Interviewer: The target is a sterol-binding protein from the Bacteroidota/Chlorobiota group, possibly just one domain of it.

Target sequence: MAIETLHDLFEAYQKNFVPERAEGIDATFQLHLSGEGGGDFVLRVRDGHLTIEEGVAENPTTTLRASARDWIDLSLGRANPMTLMMTGRLKVSGSIPMATKFQSMFRTG

Starting nanobody, numbered sequentially: EVQLVESGGGLVQAGESLRLSCAASGSISNYYLLGWYRQPPGKQREGVAAIDKFGNTAYAESVKGRFAISKANAKNTVYLQMNSLRPEDTAVYYCKVYTDSPGYWGQGTQVTVSS

Folding the sequences together gives this model.
């Protein structure tokens, strides 16, 4: 099934999440995704579970800002996160180490 | 807290090379991302090159193949080798270290490329 929307992507996050790789992690990721199909989302990792809700967290561990398109492309390996950060298309505030740890919590294939 | 000092800028002719250095007051081996940015006259600051903790690099399309970023962890220094310089490369060049927010910036070093 093709991933074309954030709904498709978040469904895939839930399917591919690996609880063992998130052991001992209690982190809140705030996504602010601009453009068509975007929005504000809170991804919480706690007790080996991933929850995804629309909204704004009070004290996120890491905040990530990008367009919805760029975020989907990044997640699918179609865009390099270093390039996106360098060009201002991906902005990361808060814990950068936790942002990189987030990616490791998912199956890649 | 990290202090960054850029050096190596100057006035050069088109086609020449310069090597910029960015000396950090602390150890750079633990930073996840380091980079070079530039601000051309009258324009916004733009990313030029980045290097991560593991040595992976990324470049702006306009400098790819001409510029090379590197680092020497033992010297706490990040470098930007700039070859085949063009007048459009004229800018103040800044070093940046990404830490747990906010990141740290250097003071900048002027590079001027005459035709």
């Amino acid at each position: 099934m093709a991933i074309e929307t954030l709904h498709d992507l978040f469904e895939a996050y839930q399917k591919n999440f690996v609880p063992e790789r998130a052991e001992g992690i209690d982190a809140t990721f705030q996504l602010h995704l601009s453009g068509e199909g975007g929005g504000d989302f809170v991804l919480r990792v706690r007790d080996g579970h991933l929850t995804i809700e629309e909204g704004v967290a009070e004290n996120p561990t890491t905040t990530l800002r990008a367009s919805a398109r760029d975020w989907i492309d990044l997640s699918l390996g179609r865009a390099n996160p270093m390039t996106l950060m360098m060009t201002g298309r991906l902005k990361v505030s808060g814990s950068i180490p936790m942002a990189t740890k987030f990616q490791s919590m998912f199956r890649t294939g | 807290e990290v202090q960054l000092v850029e050096s190596g800028g100057g006035l050069v002719q088109a086609g020449e090379s310069l090597r910029l250095s960015c000396a950090a007051s602390g150890s750079i081996s633990n930073y996840y991302l380091l980079g070079w940015y530039r601000q051309p006259p009258g324009k916004q600051r733009e990313g030029v090159a980045a290097i991560d903790k593991f040595g992976n690099t990324a470049y702006a399309e306009s400098v790819k193949g001409r510029f090379a970023i590197s680092k020497a962890n033992a010297k706490n220094t990040v470098y930007l080798q700039m070859n085949s310089l063009r007048p459009e490369d004229t800018a103040v060049y800044y070093c940046k270290v990404y830490t747990d927010s906010p990141g740290y910036w250097g003071q900048g070093t002027q590079v001027t490329v005459s035709s």

Designer: All structures and binding changes here are computed predictions, not measurements.

Interviewer: What does Asp52→Ala do in the binder's CDR2?

Designer: Predicted binding is about unchanged. Asp52 rests against target Met82, but the alanine variant has no reliable pose to compare. The starting design remains the parent.

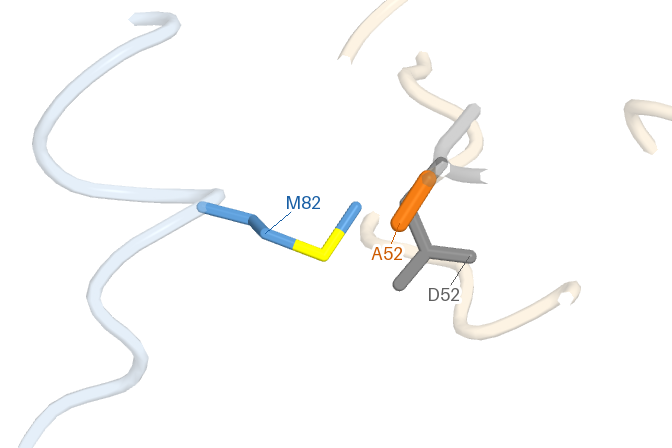
Asp52→Ala near target Met82, with old side chains gray, new ones orange and target residues blue. Each close-up shows one of several predicted models, with close polar atoms joined by dashes; the text follows the consensus of the predictions, so the two can differ.

Interviewer: And Tyr32→Asp, in CDR1?

Designer: It is predicted to be tolerated, without a gain. Tyr32 lies against target Pro97, and the variant's placement is too uncertain to explain why losing the ring matters so little.

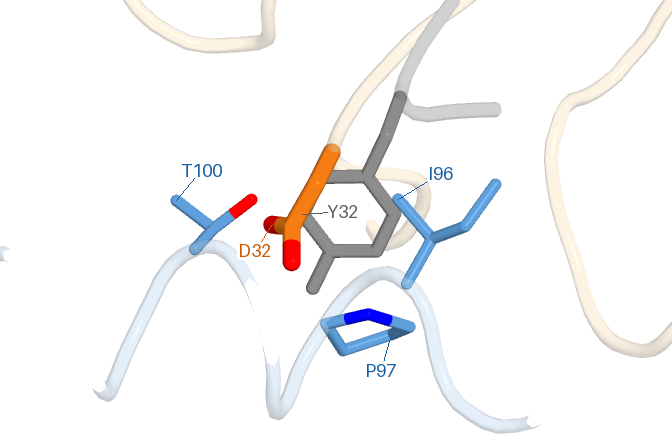
Tyr32→Asp beside target Ile96, Pro97 and Thr100.

Interviewer: What about Ile51→Asp/Ser101→Leu?

Designer: That is a poorer predicted binder. Ile51 only grazes target Met82, and Ser101 in CDR3 has no consistent partner. Without a dependable pose, I can't assign blame to either swap.

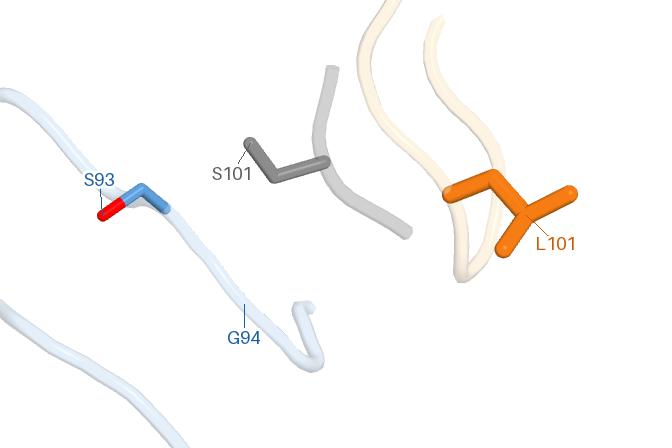
Ser101→Leu near target Ser93 and Gly94, overlaid on the parent's pose.

Interviewer: How does Leu33→Arg/Tyr98→Ser/Ser101→Thr fare?

Designer: It comes out behind in the prediction. Leu33 contacts target Met82 and Met85, and Tyr98 also meets Met85. The new pose is uncertain, but adding charge and removing a ring probably suit those greasy side chains poorly.

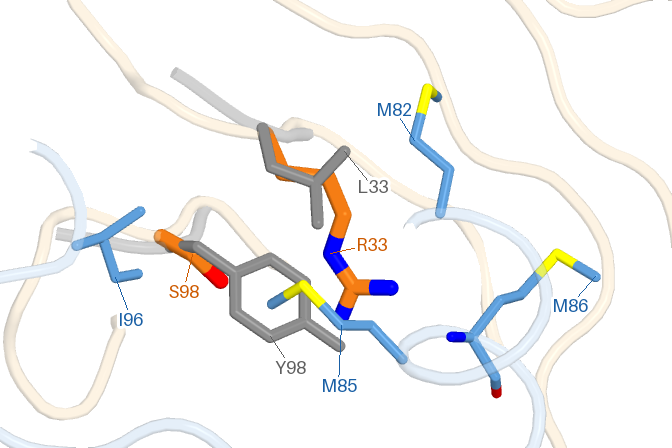
Leu33→Arg/Tyr98→Ser on the parent's pose, with target Met82, Met85, Met86 and Ile96.

Interviewer: Asn56→Ser, in CDR2?

Designer: The prediction hardly moves. Both small polar residues just brush target Met82, so the parent stays.

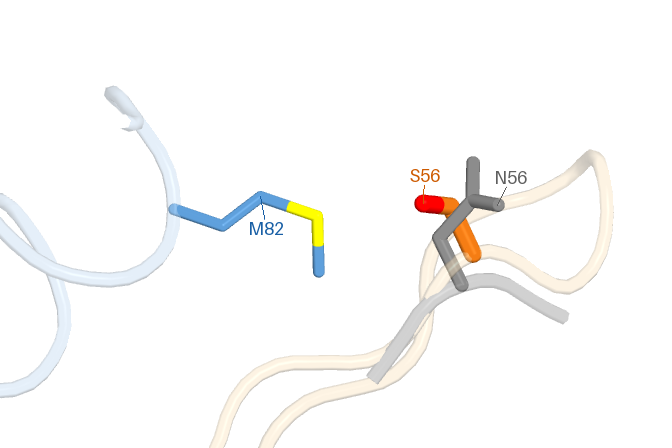
Asn56→Ser near target Met82.

Interviewer: What happens with Leu33→Met?

Designer: It is expected to help, and the variant becomes the parent. Methionine keeps leucine's contacts with target Met82 and Met85. Its flexible, unbranched chain may fit between them more comfortably.

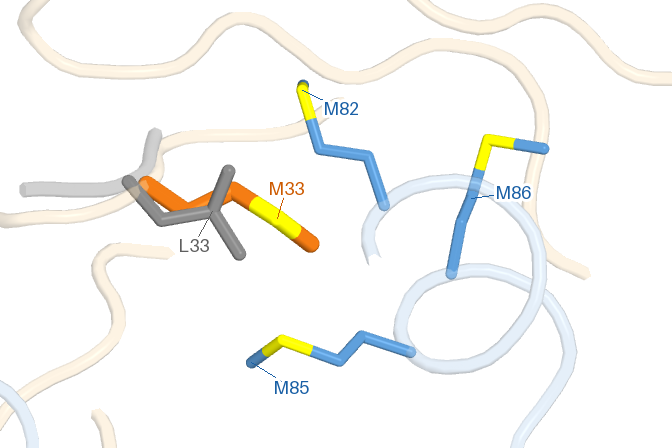
Leu33→Met among target Met82, Met85 and Met86.

Interviewer: Then Asp52→Asn/Ala58→Val/Ser101→Arg?

Designer: This is predicted to bind more tightly and is carried forward. Asn52 stays against target Met82 without aspartate's charge. Val58 reaches Met86 as well as Met82, and binder Met33 also picks up Met86. Arg101 finds no stable partner. Fuller coverage of the methionines is a plausible cause, though no swap is isolated.

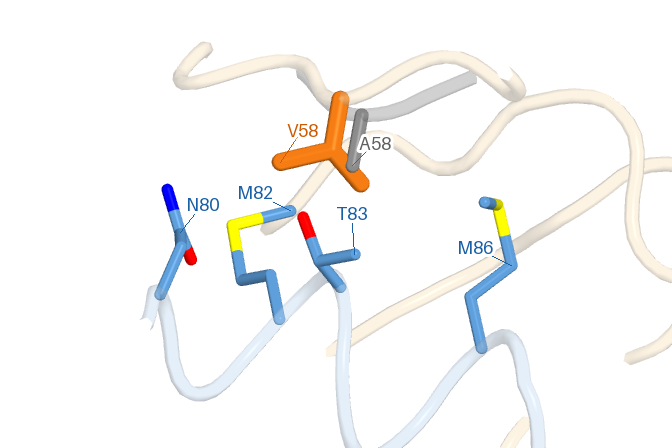
Ala58→Val beside target Asn80, Met82, Thr83 and Met86.

Interviewer: What does Thr99→Phe do in CDR3?

Designer: It gives a better predicted binder, our new parent. Threonine skims target Ile96, and phenylalanine only skims Ile96 and Pro97. However, binder Asp100 gains a backbone-to-backbone hydrogen bond with Ile96, and binder Pro102 settles against target Ser93 and Ile96. I infer that the loop sits differently, outweighing the loss of Met33's contact with target Met86 and framework Tyr37's hydrogen bond to that residue's backbone.

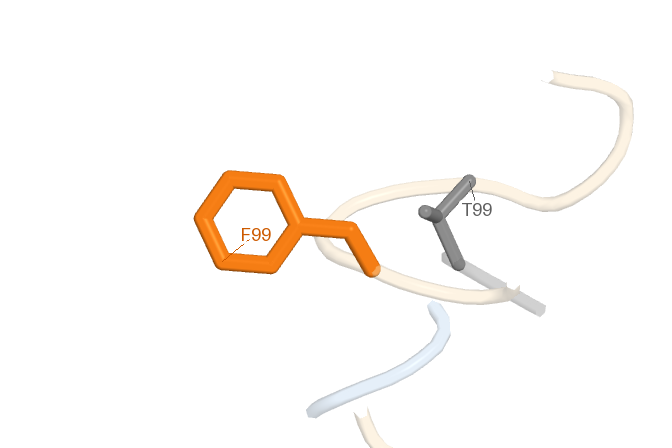
Thr99→Phe with the old binder overlaid on the new pose and no target residue close enough to draw.

Interviewer: And Asn56→Tyr/Tyr59→Asp/Pro102→Tyr?

Designer: Together they are expected to hurt. Tyr56 gains a hydrogen bond to target Asn80 and rests on Met82, while binder Arg101 reaches target Gly94. Position 59 stays marginal. But Tyr102 gives up proline's contacts with Ser93 and Ile96, and binder Tyr32 leaves target Thr100. Those losses may outweigh the gains.

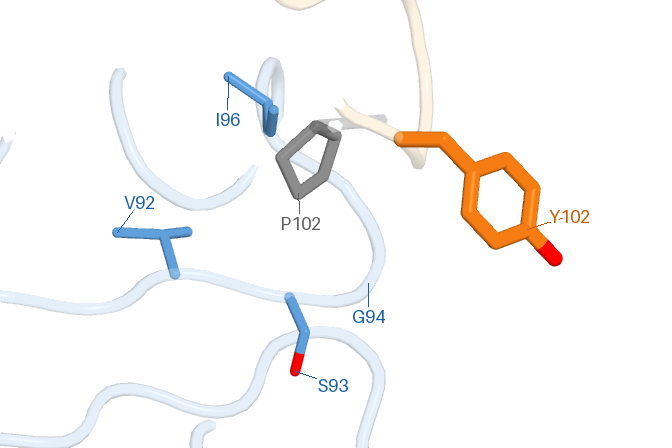
Pro102→Tyr near target Val92, Ser93, Gly94 and Ile96.

Interviewer: What about Tyr32→Phe/Asn56→Leu/Tyr59→Glu?

Designer: The variant is predicted to bind more weakly. The ring at 32 trades target Pro97 for Met85, keeping Ile96 and Thr100, while positions 56 and 59 remain peripheral. Binder Asp100 loses its backbone bond to Ile96, and Pro102 loses Ile96 too, suggesting a less well seated CDR3.

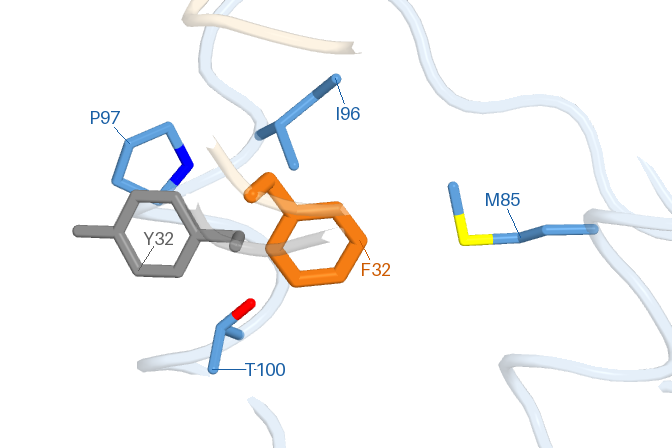
Tyr32→Phe with target Met85, Ile96, Pro97 and Thr100.

Interviewer: Ile51→Phe/Val58→Leu/Asp100→Gly?

Designer: That falls far behind in the prediction, with no trustworthy pose. Larger residues might crowd the region where Val58 meets target Met82 and Met86, and glycine might loosen the backbone that bonds to Ile96. I can't separate those possibilities.

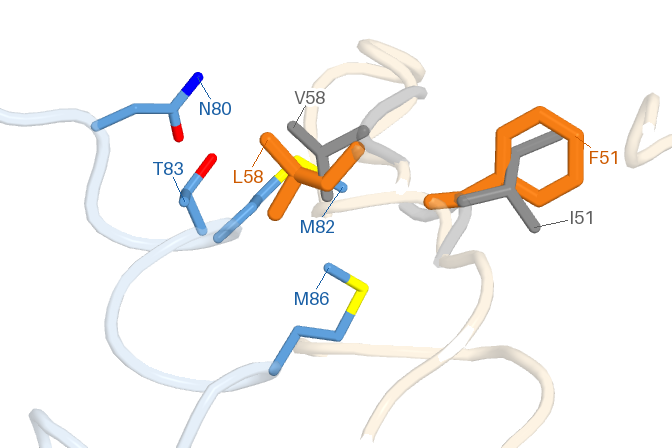
Ile51→Phe/Val58→Leu on the parent's pose, near target Asn80, Met82, Thr83 and Met86.

Interviewer: How about Ala50→Pro/Asp100→Thr/Pro102→Ala?

Designer: The combination is predicted to be damaging. Pro50 sits closer against target Met82 and Met86, Val58 gains target Thr83, and the backbone bond at binder position 100 survives. Yet Ala102 loses proline's snug fit on Ser93 and Ile96, and Tyr37 comes off Met86. Proline may also strain the strand at 50.

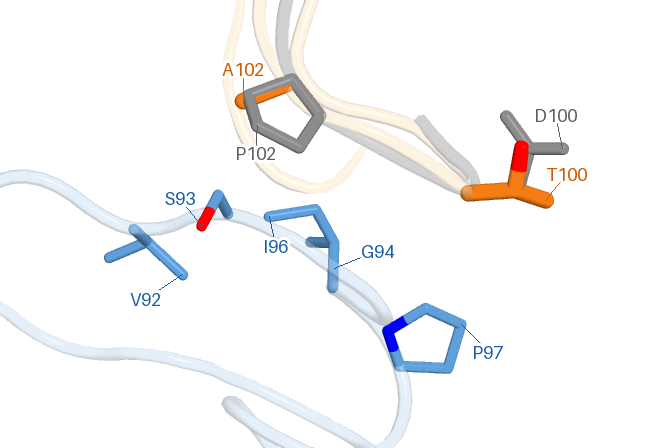
Asp100→Thr/Pro102→Ala near target Val92, Ser93, Gly94, Ile96 and Pro97.

Interviewer: And Tyr32→His/Phe99→Ile/Arg101→Lys?

Designer: Predicted binding weakens. His32 keeps target Ile96 and Pro97 but loses Thr100. Ile99 makes only glancing contact, and Lys101 has no steady partner. Binder Asp100's backbone bond and Pro102's contacts disappear, so CDR3 again seems to slip.

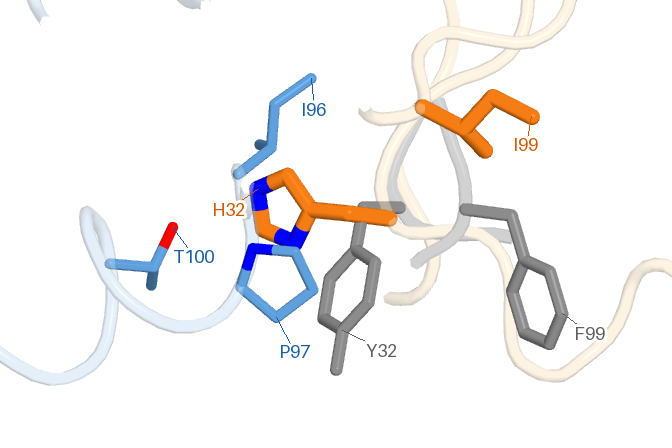
Tyr32→His/Phe99→Ile with target Ile96, Pro97 and Thr100.

Interviewer: What comes of Tyr98→Trp/Pro102→Ala/Gly103→Thr?

Designer: It comes out ahead in the prediction and becomes the parent. Trp98 spans target Met85 and Ile96, where tyrosine reaches only Met85. Binder Tyr37 regains its bond to Met86's backbone, Arg101 meets Gly94, and Tyr32 shifts from Pro97 to Met85. Ala102 gives up proline's packing, and Thr103 makes no lasting contact. The broader ring is my likeliest explanation, but it isn't tested alone.

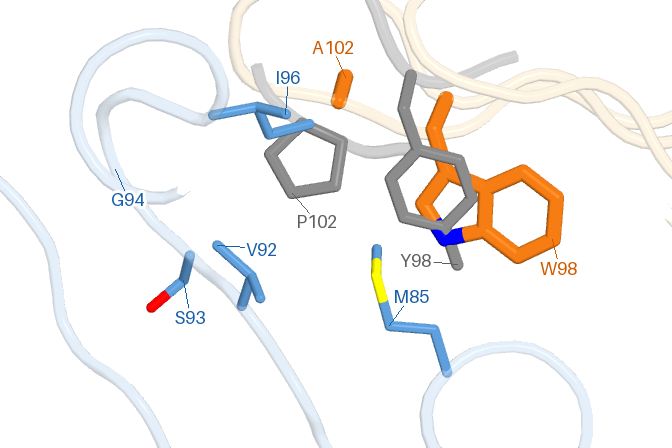
Tyr98→Trp/Pro102→Ala with target Met85, Val92, Ser93, Gly94 and Ile96.

Interviewer: Ala50→Trp/Val58→Leu/Arg101→Tyr?

Designer: This is a much poorer predicted binder, and its pose is unresolved. In the parent, Ala50 and Val58 lie against target Met86, and Arg101 against Gly94 and Ser95. The added bulk may not fit near Met86.

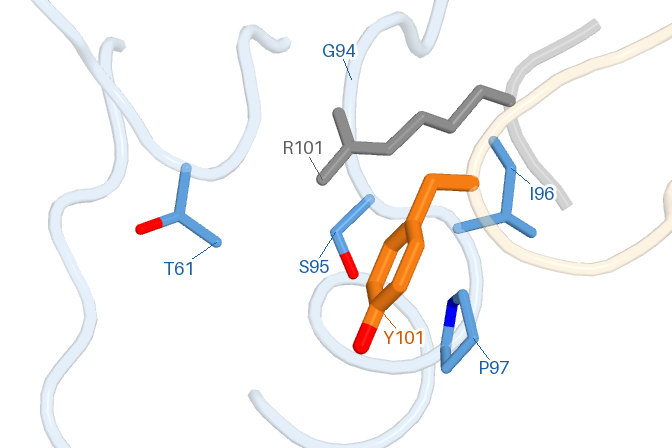
Arg101→Tyr near target Thr61, Gly94, Ser95, Ile96 and Pro97.

Interviewer: What does Phe99→Ile do alone?

Designer: It is predicted to be neutral, so the parent stays. Either residue just grazes target Ile96, while binder Tyr32 moves from Met85 to Pro97. An aromatic ring seems unnecessary at 99.

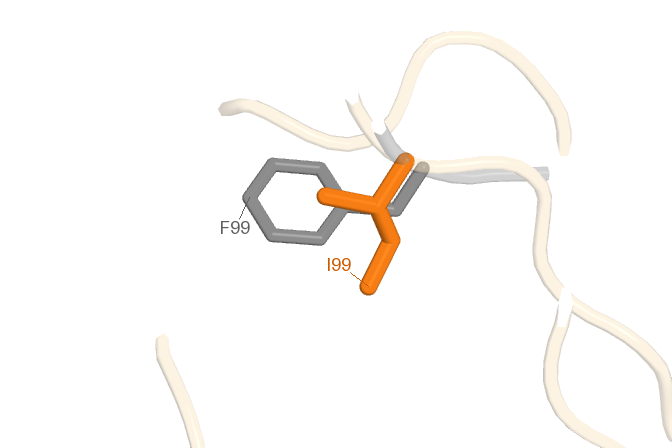
Phe99→Ile, with no target residue near enough to draw.

Interviewer: And Ala50→Gln?

Designer: That is expected to hurt badly. Alanine sits directly against target Met86, and the glutamine variant has no convincing pose. A longer, polar side chain probably can't fit this tight, nonpolar spot.

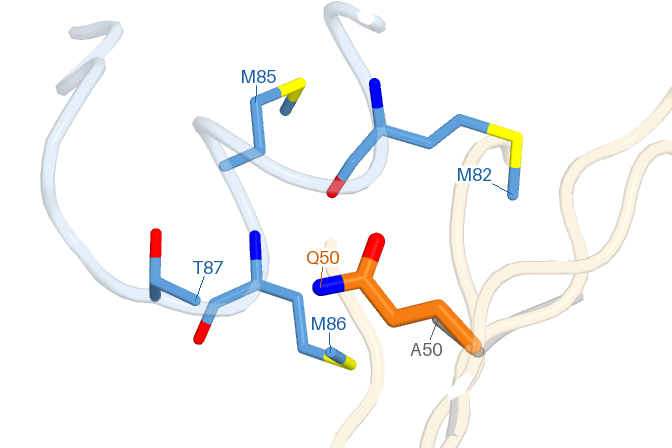
Ala50→Gln overlaid on the parent's pose, with target Met82, Met85, Met86 and Thr87.

Interviewer: What about Tyr32→Val/Phe99→Ile?

Designer: The pair is predicted to be advantageous and is kept. Val32 trades target Met85 for Pro97 while holding Ile96 and Thr100. Ile99 stays peripheral, and binder Arg101 loses Ser95. Since Phe99→Ile alone is neutral on this parent, valine probably supplies the gain, perhaps through a more compact fit.

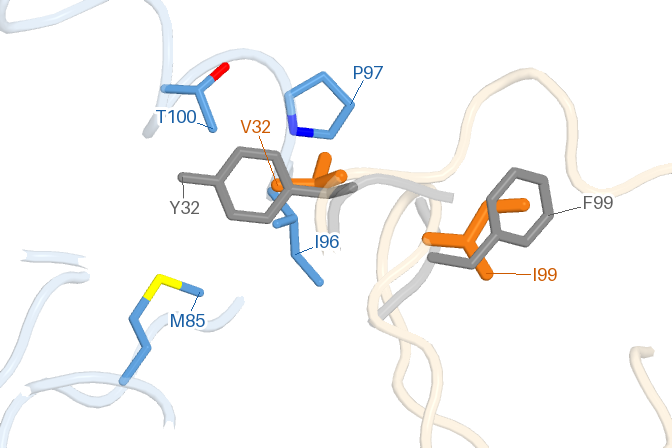
Tyr32→Val/Phe99→Ile with target Met85, Ile96, Pro97 and Thr100.

Interviewer: Which design is best overall?

Designer: That last variant, which is a far better predicted binder than the start and has a confidently modelled interface.

Its sequence is: EVQLVESGGGLVQAGESLRLSCAASGSISNYVMLGWYRQPPGKQREGVAAINKFGNTVYAESVKGRFAISKANAKNTVYLQMNSLRPEDTAVYYCKVWIDRATYWGQGTQVTVSS

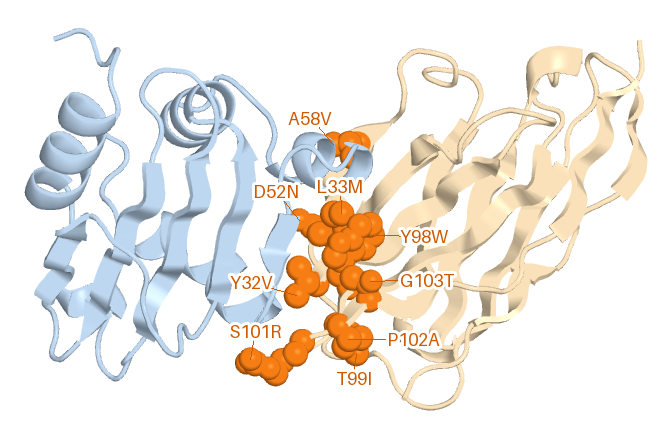
The final complex, with the target pale blue, the binder pale orange and side chains that differ from the start as orange spheres.

Interviewer: So what does this target want from a binder?

Designer: The predictions favor well-fitted nonpolar side chains over the target's helical Met82, Met85, Met86, Ile96 and Pro97. On the binder, that means flexible methionine at 33, compact valines at 32 and 58, small alanine at 50 and broad tryptophan at 98, with neutral Asn52 beside Met82 and Arg101 against Gly94. Some of these arrive in groups, so their individual worth is uncertain.

The key hydrogen bonds use the target's backbone: binder Tyr37's side chain to Met86, and binder Asp100's backbone to Ile96. Position 99 accepts phenylalanine or isoleucine and seems to act by positioning CDR3.

The clearest thing to avoid is enlarging position 50. With less certainty, the predictions also disfavor charge at 33, leucine at 58, a small residue at 98, and combinations that pull CDR3 away from Ile96.